The starting design was a 66-residue minibinder with three helices, modelled against isopentenyl-diphosphate delta-isomerase from Eubacteriales.

Target sequence: MEKWDLYTKYREKTGEEMIRGERMPEGRYHLTVDVWIRNSRGQYLISQRAANRPSYPLLWECVGGSAVKGESSLEGALREVKEEVGLDLKEEDGRLLFTKIRGQEYRYRGKAYNDIKDVWLFDYDGEPKLEAATTDEVADCRWMTVEEIRKLYQEKKLVQSLDYFFCAMEAGRPDYGEIIGRKVRGTVDRPMGTAHPRHPEMIYPLNYGYVDGVFAGDGGEQDVYLFGTDRPLERFEGRVIAVYHRFDDVEDKWIVSLDGEDVPDERILGEISFQEQFFCGKLYR

Starting binder: MELTDEQVAERVLQYMLRGLEMFKAGREPSRVELMGYMALQASPDMTGAQLRELLEEFEAADAEDR

Computed backbone of the complex, before any changes:
């Protein structure tokens, strides 16, 4: 009987718990992990789901699962690796790449699949030890190159929600040092509380707009999320405190504080997830 | 008469893939297509009972879209 701690979309433990398979309460999330393991040859450890799995039988994926009650994200990641592929990874060899918050609150009330997913990367140069795995949920595991993984994806043999892999694992980090700290002004074209023009079930929980006269890579004006008010606006002035970079898009989204005060990453990620759940990206400071 | 677990998993996957294809095409999705895309993004830890319930929801929404 696997139990999960419940969180708000702001990654705040509520003190509530649920049993796996029960209906997820509205506005509640559990922690999940995707764990990518890379060797020094640039290959990644990919595992095949057993034929008896309820979802995605025989499809390939990275190691992953749910953090159980009482676990941190890192503790859950290490446990899942041990259980699925028999490895005892070291905490120091891993890092959190990004977090994605997924929910269906705005359209499918009572859907039980809200999660806060942490994507981890570990370095490891050994071999998987399926004989040491403690679960029968994995049929096979192999070191694969990016191109082998892409072939699985193209053939629909990879769990398709892992498509972020192809852009998120790229080398290099964007440098937003000339943007962060900048004072900007602009127009709110999606005021707080209004519906998205093409998806009426999506309600903007914060003001969303653009910076006047600043153009993004797609040729349009630079989109922003505005923090620091509880009311709809028509115009704004504020300070850029962070940038949300979508891995698979040319667009960045600037995070602007109207009062100049900092906003914790968890708060930012939670508030923008209504829209950003459809993309994969990372918050930069 | 009753679908096997394998048949349920396959049918659910097909609805999810329909949603993904419409999302990648950049077209406005139908209700069932959006449901499929959102389900694809959900945790793969769904139980067999959850999948059967989801399939019923897909089939009902698909019938309404016709």

The binder's first helix lay against target Tyr56 and Gln160. Its second ran past target Phe278, Tyr108 and Tyr113, ending at the loop around target Ser55, and its third reached target Pro54 and Lys111. All structures and outcomes here came from computation, not from experiment.

The first variant combined Glu28Arg, Thr47Ser, Gln50Glu and Glu64Ala. Glu28 had grazed target Arg198, Thr47 and Gln50 had lain by target Gly21, and Glu64 had lacked a steady partner. This binder was predicted to underperform the running best, the starting design. Glu50 gained a salt bridge to target Lys111, but Arg28 put a positive charge near target Arg198, a possible cost.

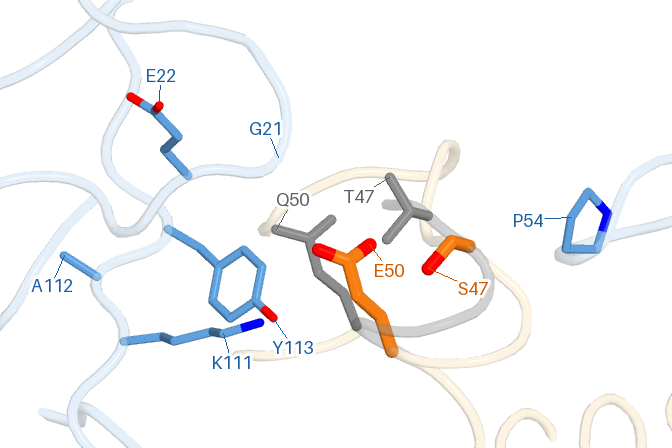
Gln50Glu and Thr47Ser near target Gly21, Pro54 and Lys111, with old side chains gray, new ones orange and target residues blue. These views use one predicted model apiece and draw its polar contacts as dashes; the discussion ignores those that don't recur across predictions.

Next came Glu21Arg, Pro44Lys, Thr47Lys and Glu57Leu. Glu21 and Glu57 had formed salt bridges with target Lys156 and Lys111, Pro44 had made backbone hydrogen bonds with target Arg49 and Ser55, and Thr47 had skimmed target Pro54. Per the model, binding moved sharply downward. No reliable pose emerged, though removing acids that faced lysines may have contributed.

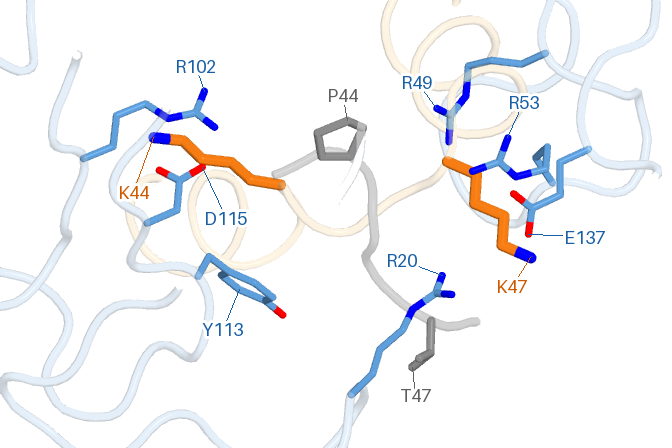
Pro44Lys and Thr47Lys, overlaid on the earlier pose, near target Arg20, Arg49 and Arg53.

Phe23Ile, Lys24Arg, Glu28Asp and Gly48Ser were tried together. Phe23 had rested on target Phe278 and Lys24 had hydrogen-bonded to target Tyr153, while Glu28 and Gly48 had brushed target Arg198 and Pro54. Following these mutations, predicted binding was enhanced, and the variant became the running best. Ile23 kept the Phe278 contact, Arg24 formed a salt bridge with target Asp163, and Asp28 paired with target Arg198 and hydrogen-bonded to target His199. Better charge pairing was a plausible cause, although no mutation could be credited individually.

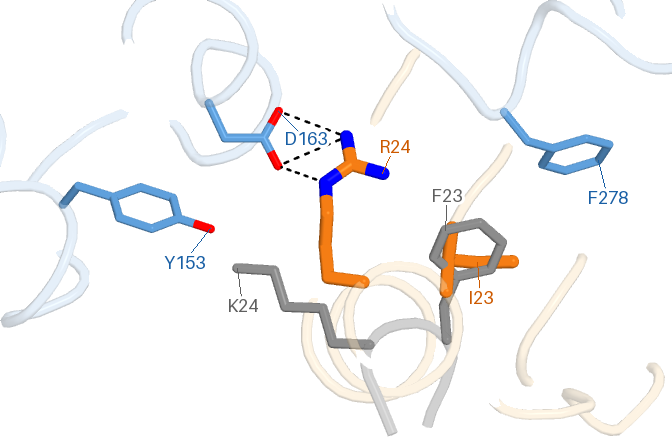
Lys24Arg and Phe23Ile with target Tyr153, Asp163 and Phe278.

Gln50Glu was then tested alone, where the glutamine now only grazed target Gly21. The substitution was neutral for predicted affinity and was not kept. Glu50 approached target Lys111 without forming a salt bridge, probably too loosely for its charge to count.

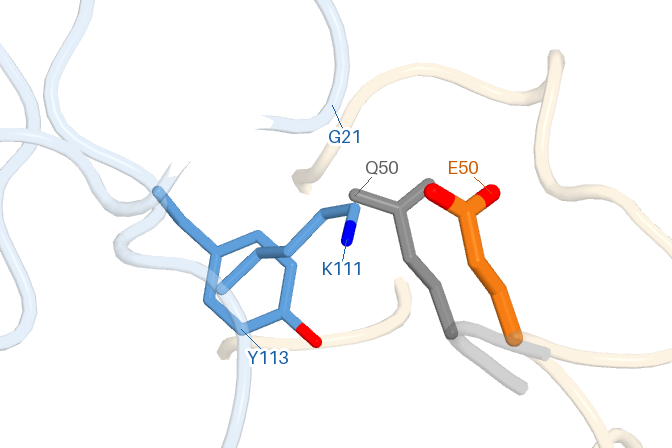
Gln50Glu near target Gly21 and Lys111.

Pro44Lys was also tested alone. The proline had leaned on target Tyr56, its backbone bonded to target Arg49 and Ser55. The binder with Pro44Lys was predicted to outbind the running best, and replaced it. Lys44 preserved those contacts and added a backbone hydrogen bond to target Arg53 and a salt bridge to target Glu61. Its long, positive side chain apparently reached an acid that proline could not. The earlier setback involving this mutation therefore probably arose from its companions or the different background.

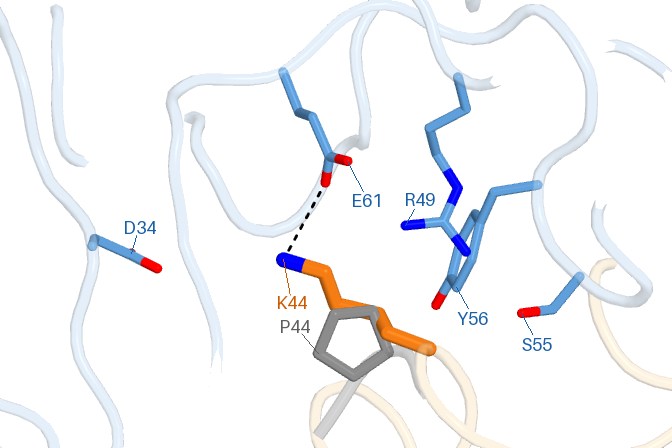
Pro44Lys with target Arg49, Ser55, Tyr56 and Glu61.

Glu64Ala changed a residue that by now formed a salt bridge with target Arg109. Modelled binding moved neither up nor down, and Glu64 stayed. Ala64 had no steady contact, suggesting that this bridge near the binder's end was worth little, as is common when water competes for exposed charges.

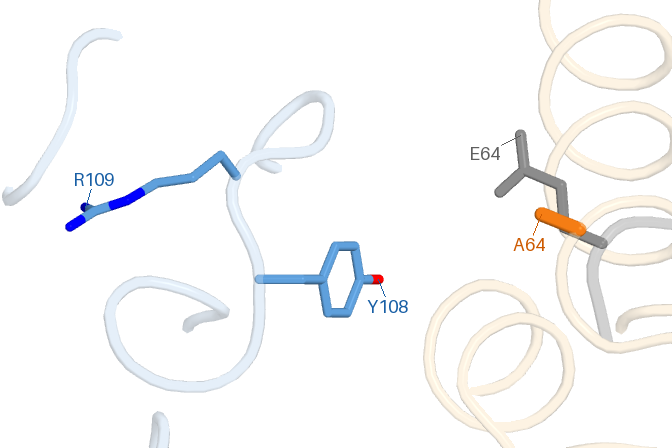
Glu64Ala near target Tyr108 and Arg109.

Another variant carried Asp28Phe, Ala39Arg, Gln41Glu and Leu51Ile. Asp28 and Gln41 had hydrogen-bonded to target His199 and Lys117, Ala39 had sat against target Tyr113, and Leu51 against target Pro54 and Ser55. Predicted binding was greatly reduced, and the model could not place the binder with confidence. Arginine may have been too large for the alanine's space, among several possible causes.

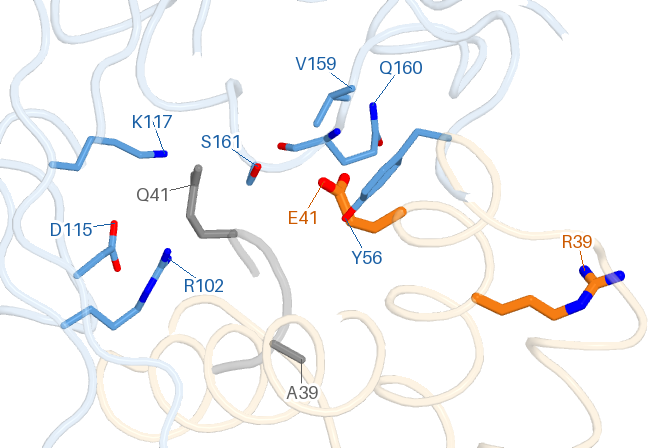
Gln41Glu and Ala39Arg, overlaid on the earlier pose, near target Arg102, Asp115 and Lys117.

Leu34Tyr altered a leucine that touched target Tyr106 and Phe278. The substitution greatly reduced predicted affinity and left no dependable pose. This aromatic patch seemed to suit leucine, perhaps lacking room for a rigid ring with a polar tip.

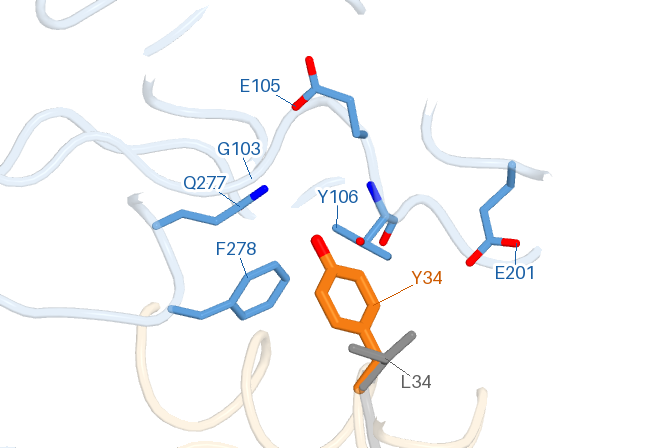
Leu34Tyr, overlaid on the earlier pose, near target Tyr106 and Phe278.

Leu17Met, Pro29Val, Gln50Leu and Leu51Phe followed. Leu17 had contacted target Gln160, and Leu51 target Pro54 and Ser55, while Pro29 and Gln50 had skimmed target His199 and Gly21. This binder was predicted to fall far short of the running best. Its placement was uncertain, so contacts could not explain the loss.

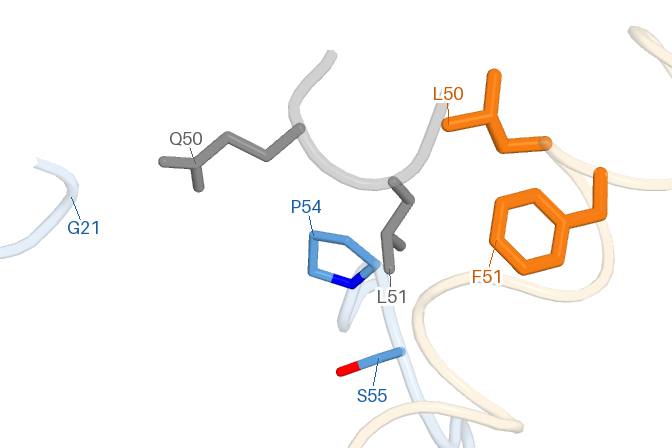
Leu51Phe and Gln50Leu, overlaid on the earlier pose, near target Gly21, Pro54 and Ser55.

Ala9Arg lengthened a side chain that had only just reached target Pro54. Per the model, binding held level, and Ala9 was retained. Arg9 hydrogen-bonded to the backbone of target Pro54 and lay against target Pro57, but the cost of ordering a flexible side chain may have offset these gains.

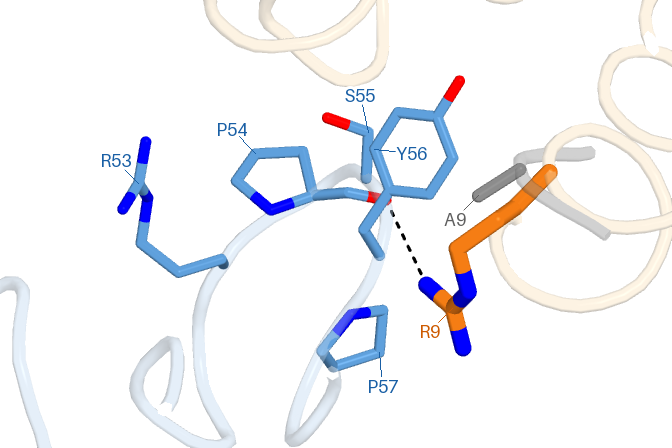
Ala9Arg beside target Pro54 and Pro57.

Ala9Lys was combined with Arg24Tyr, Met46Arg and Glu57Asp. Ala9 had grazed target Pro54, Met46 had rested on target Tyr113, and Arg24 and Glu57 had paired with target Asp163 and Lys111. Following these mutations, predicted binding fell steeply, with no trustworthy pose. Tyrosine could not supply Arg24's charge, and the shorter aspartate might have missed its lysine, but neither change was tested separately.

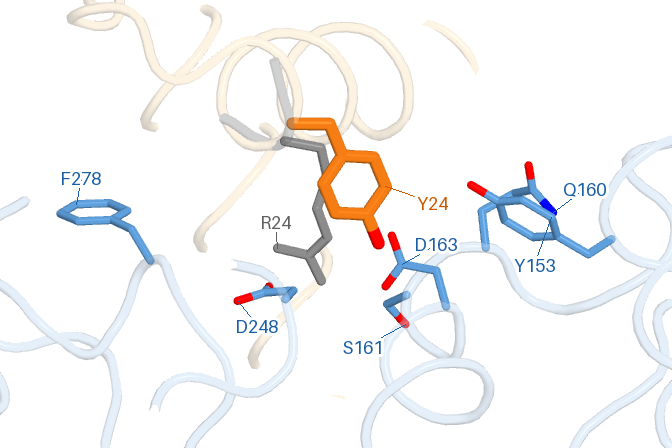
Arg24Tyr, overlaid on the earlier pose, near target Tyr153 and Asp163.

Gln50Asn shortened the glutamine at the edge of target Gly21. The substitution reduced predicted affinity. Asn50 made the same faint contact, while elsewhere binder Tyr37 lost its hydrogen bond to target Lys100 and binder Met38 left target Phe278. Asparagine favors helices less than glutamine or glutamate does, so the effect may have been indirect.

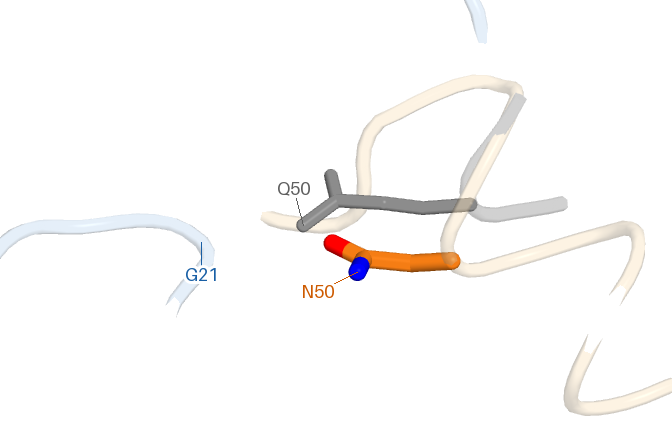
Gln50Asn near target Gly21.

Glu21His replaced an acid that now lay only loosely against target Lys156. The binder with Glu21His was predicted to match the running best, and was not adopted. His21 found no steady partner, implying that the position contributed little.

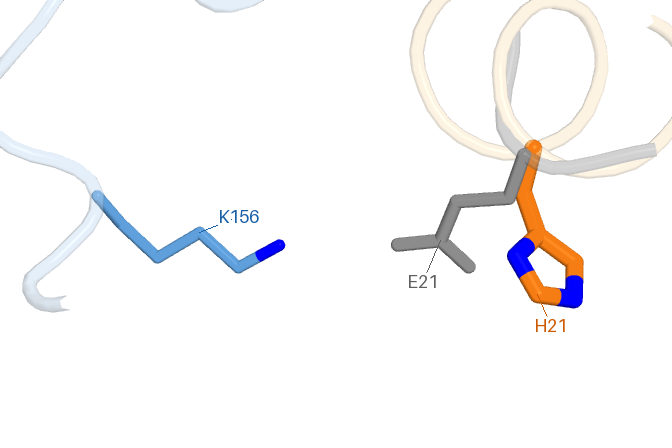
Glu21His near target Lys156.

Arg31Leu changed an arginine lying against target Tyr108. Modelled binding moved far downward. Leu31 still touched that tyrosine, although binder Ala61 lost contact with it and binder Gln41 with target Thr32. These shifts hardly explained so large a drop; arginine's positive charge may have suited the aromatic ring better than a purely nonpolar group.

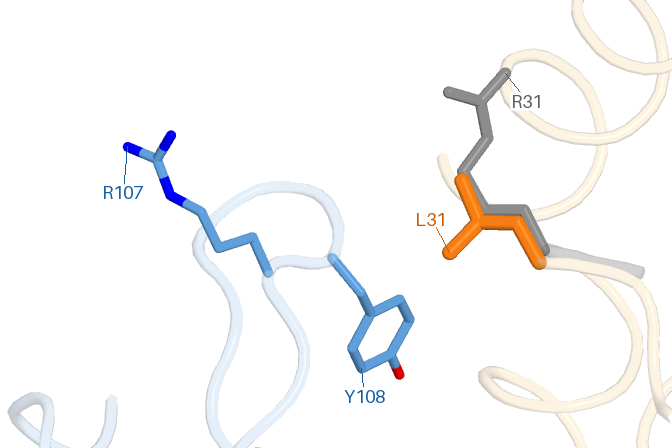
Arg31Leu beside target Arg107 and Tyr108.

Leu17Asn, Arg24Gln, Gln41His and Ser43Leu came as a set. Leu17 had touched target Gln160 and Arg24 had paired with target Asp163. Gln41 had hydrogen-bonded to target Lys117, and Ser43 to target Ser55 and Tyr56. Predicted binding was severely reduced, and no convincing pose was found. Losing the arginine's charge or the serine's hydroxyl could each have mattered.

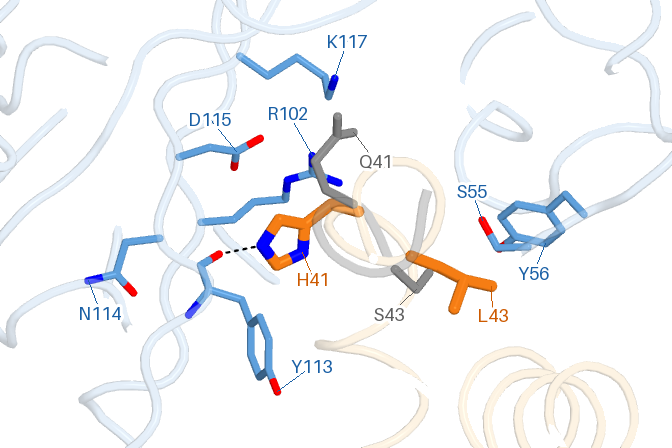
Gln41His and Ser43Leu near target Ser55, Tyr56 and Lys117.

Ser43Leu appeared again with Ala9Trp, Met38Leu and Glu57Gln. Ser43 had held target Ser55 and Tyr56, Ala9 had brushed target Pro54, and Glu57 had paired with target Lys111. Met38 had nestled among target Arg102, Tyr106, Gln277 and Phe278. These substitutions greatly reduced predicted affinity, leaving the pose unresolved. Branched leucine may have fitted poorly in place of flexible methionine or small serine.

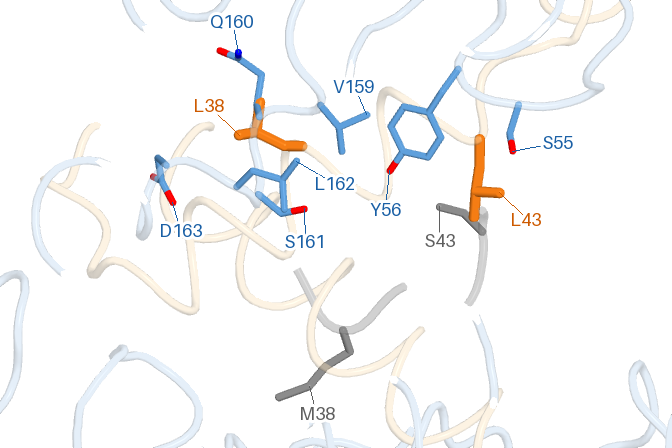
Met38Leu and Ser43Leu, overlaid on the earlier pose, near target Ser55, Tyr56 and Gln160.

A further variant joined Leu20Tyr, Leu40Ala, Ser43Asp and Leu51Phe. Leu20 had touched target Gln160, Leu40 target Tyr56 and Ser161, Ser43 target Ser55 and Tyr56, and Leu51 target Pro54 and Ser55. This binder was predicted to underperform the running best by a wide margin. Tyr20 gained hydrogen bonds to target Gln160 and Asp163, and Phe51 kept the leucine's partners, but Ala40 made only faint contact and Asp43 nothing steady. Loosening the hold around target Tyr56 probably outweighed the gains.

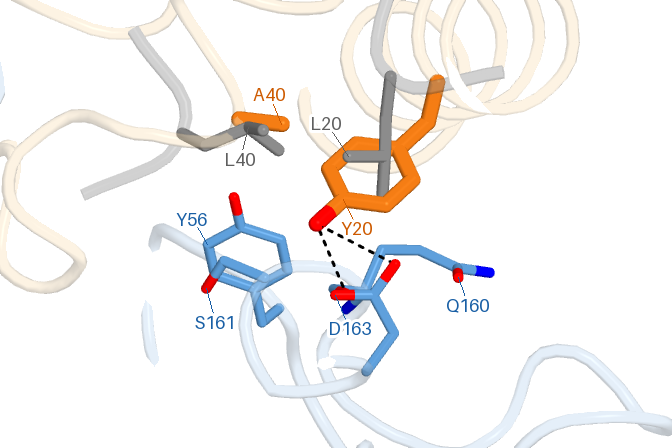
Leu20Tyr and Leu40Ala with target Tyr56, Gln160, Ser161 and Asp163.

The best design overall carried Phe23Ile, Lys24Arg, Glu28Asp, Pro44Lys and Gly48Ser. It had a confidently modelled interface and was predicted to bind far better than the start.

Final binder: MELTDEQVAERVLQYMLRGLEMIRAGRDPSRVELMGYMALQASKDMTSAQLRELLEEFEAADAEDR

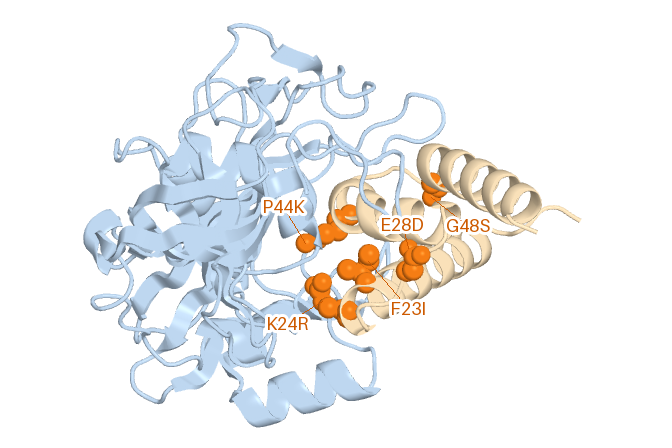
The final complex, with the target pale blue, the binder pale orange and side chains that differ from the start as orange spheres.

Against this target, the predictions favored a second helix fitted closely to aromatic residues, supported by well-placed charges. Single mutations gave the clearest evidence, favoring lysine at binder position 44 for target Glu61, leucine at 34 for target Tyr106 and Phe278, and arginine at 31 for target Tyr108. Combined mutations gave weaker support to binder Arg24 facing target Asp163, Asp28 beside target His199, Glu57 facing target Lys111, flexible Met38, small Ala39, polar Gln41, and Leu40 and Ser43 around target Tyr56. Binder positions 9, 21 and 64 tolerated single changes without predicted benefit. The predictions argued against tyrosine at 34, leucine at 31, asparagine at 50, and trading the central hydrogen bonds for new contacts elsewhere.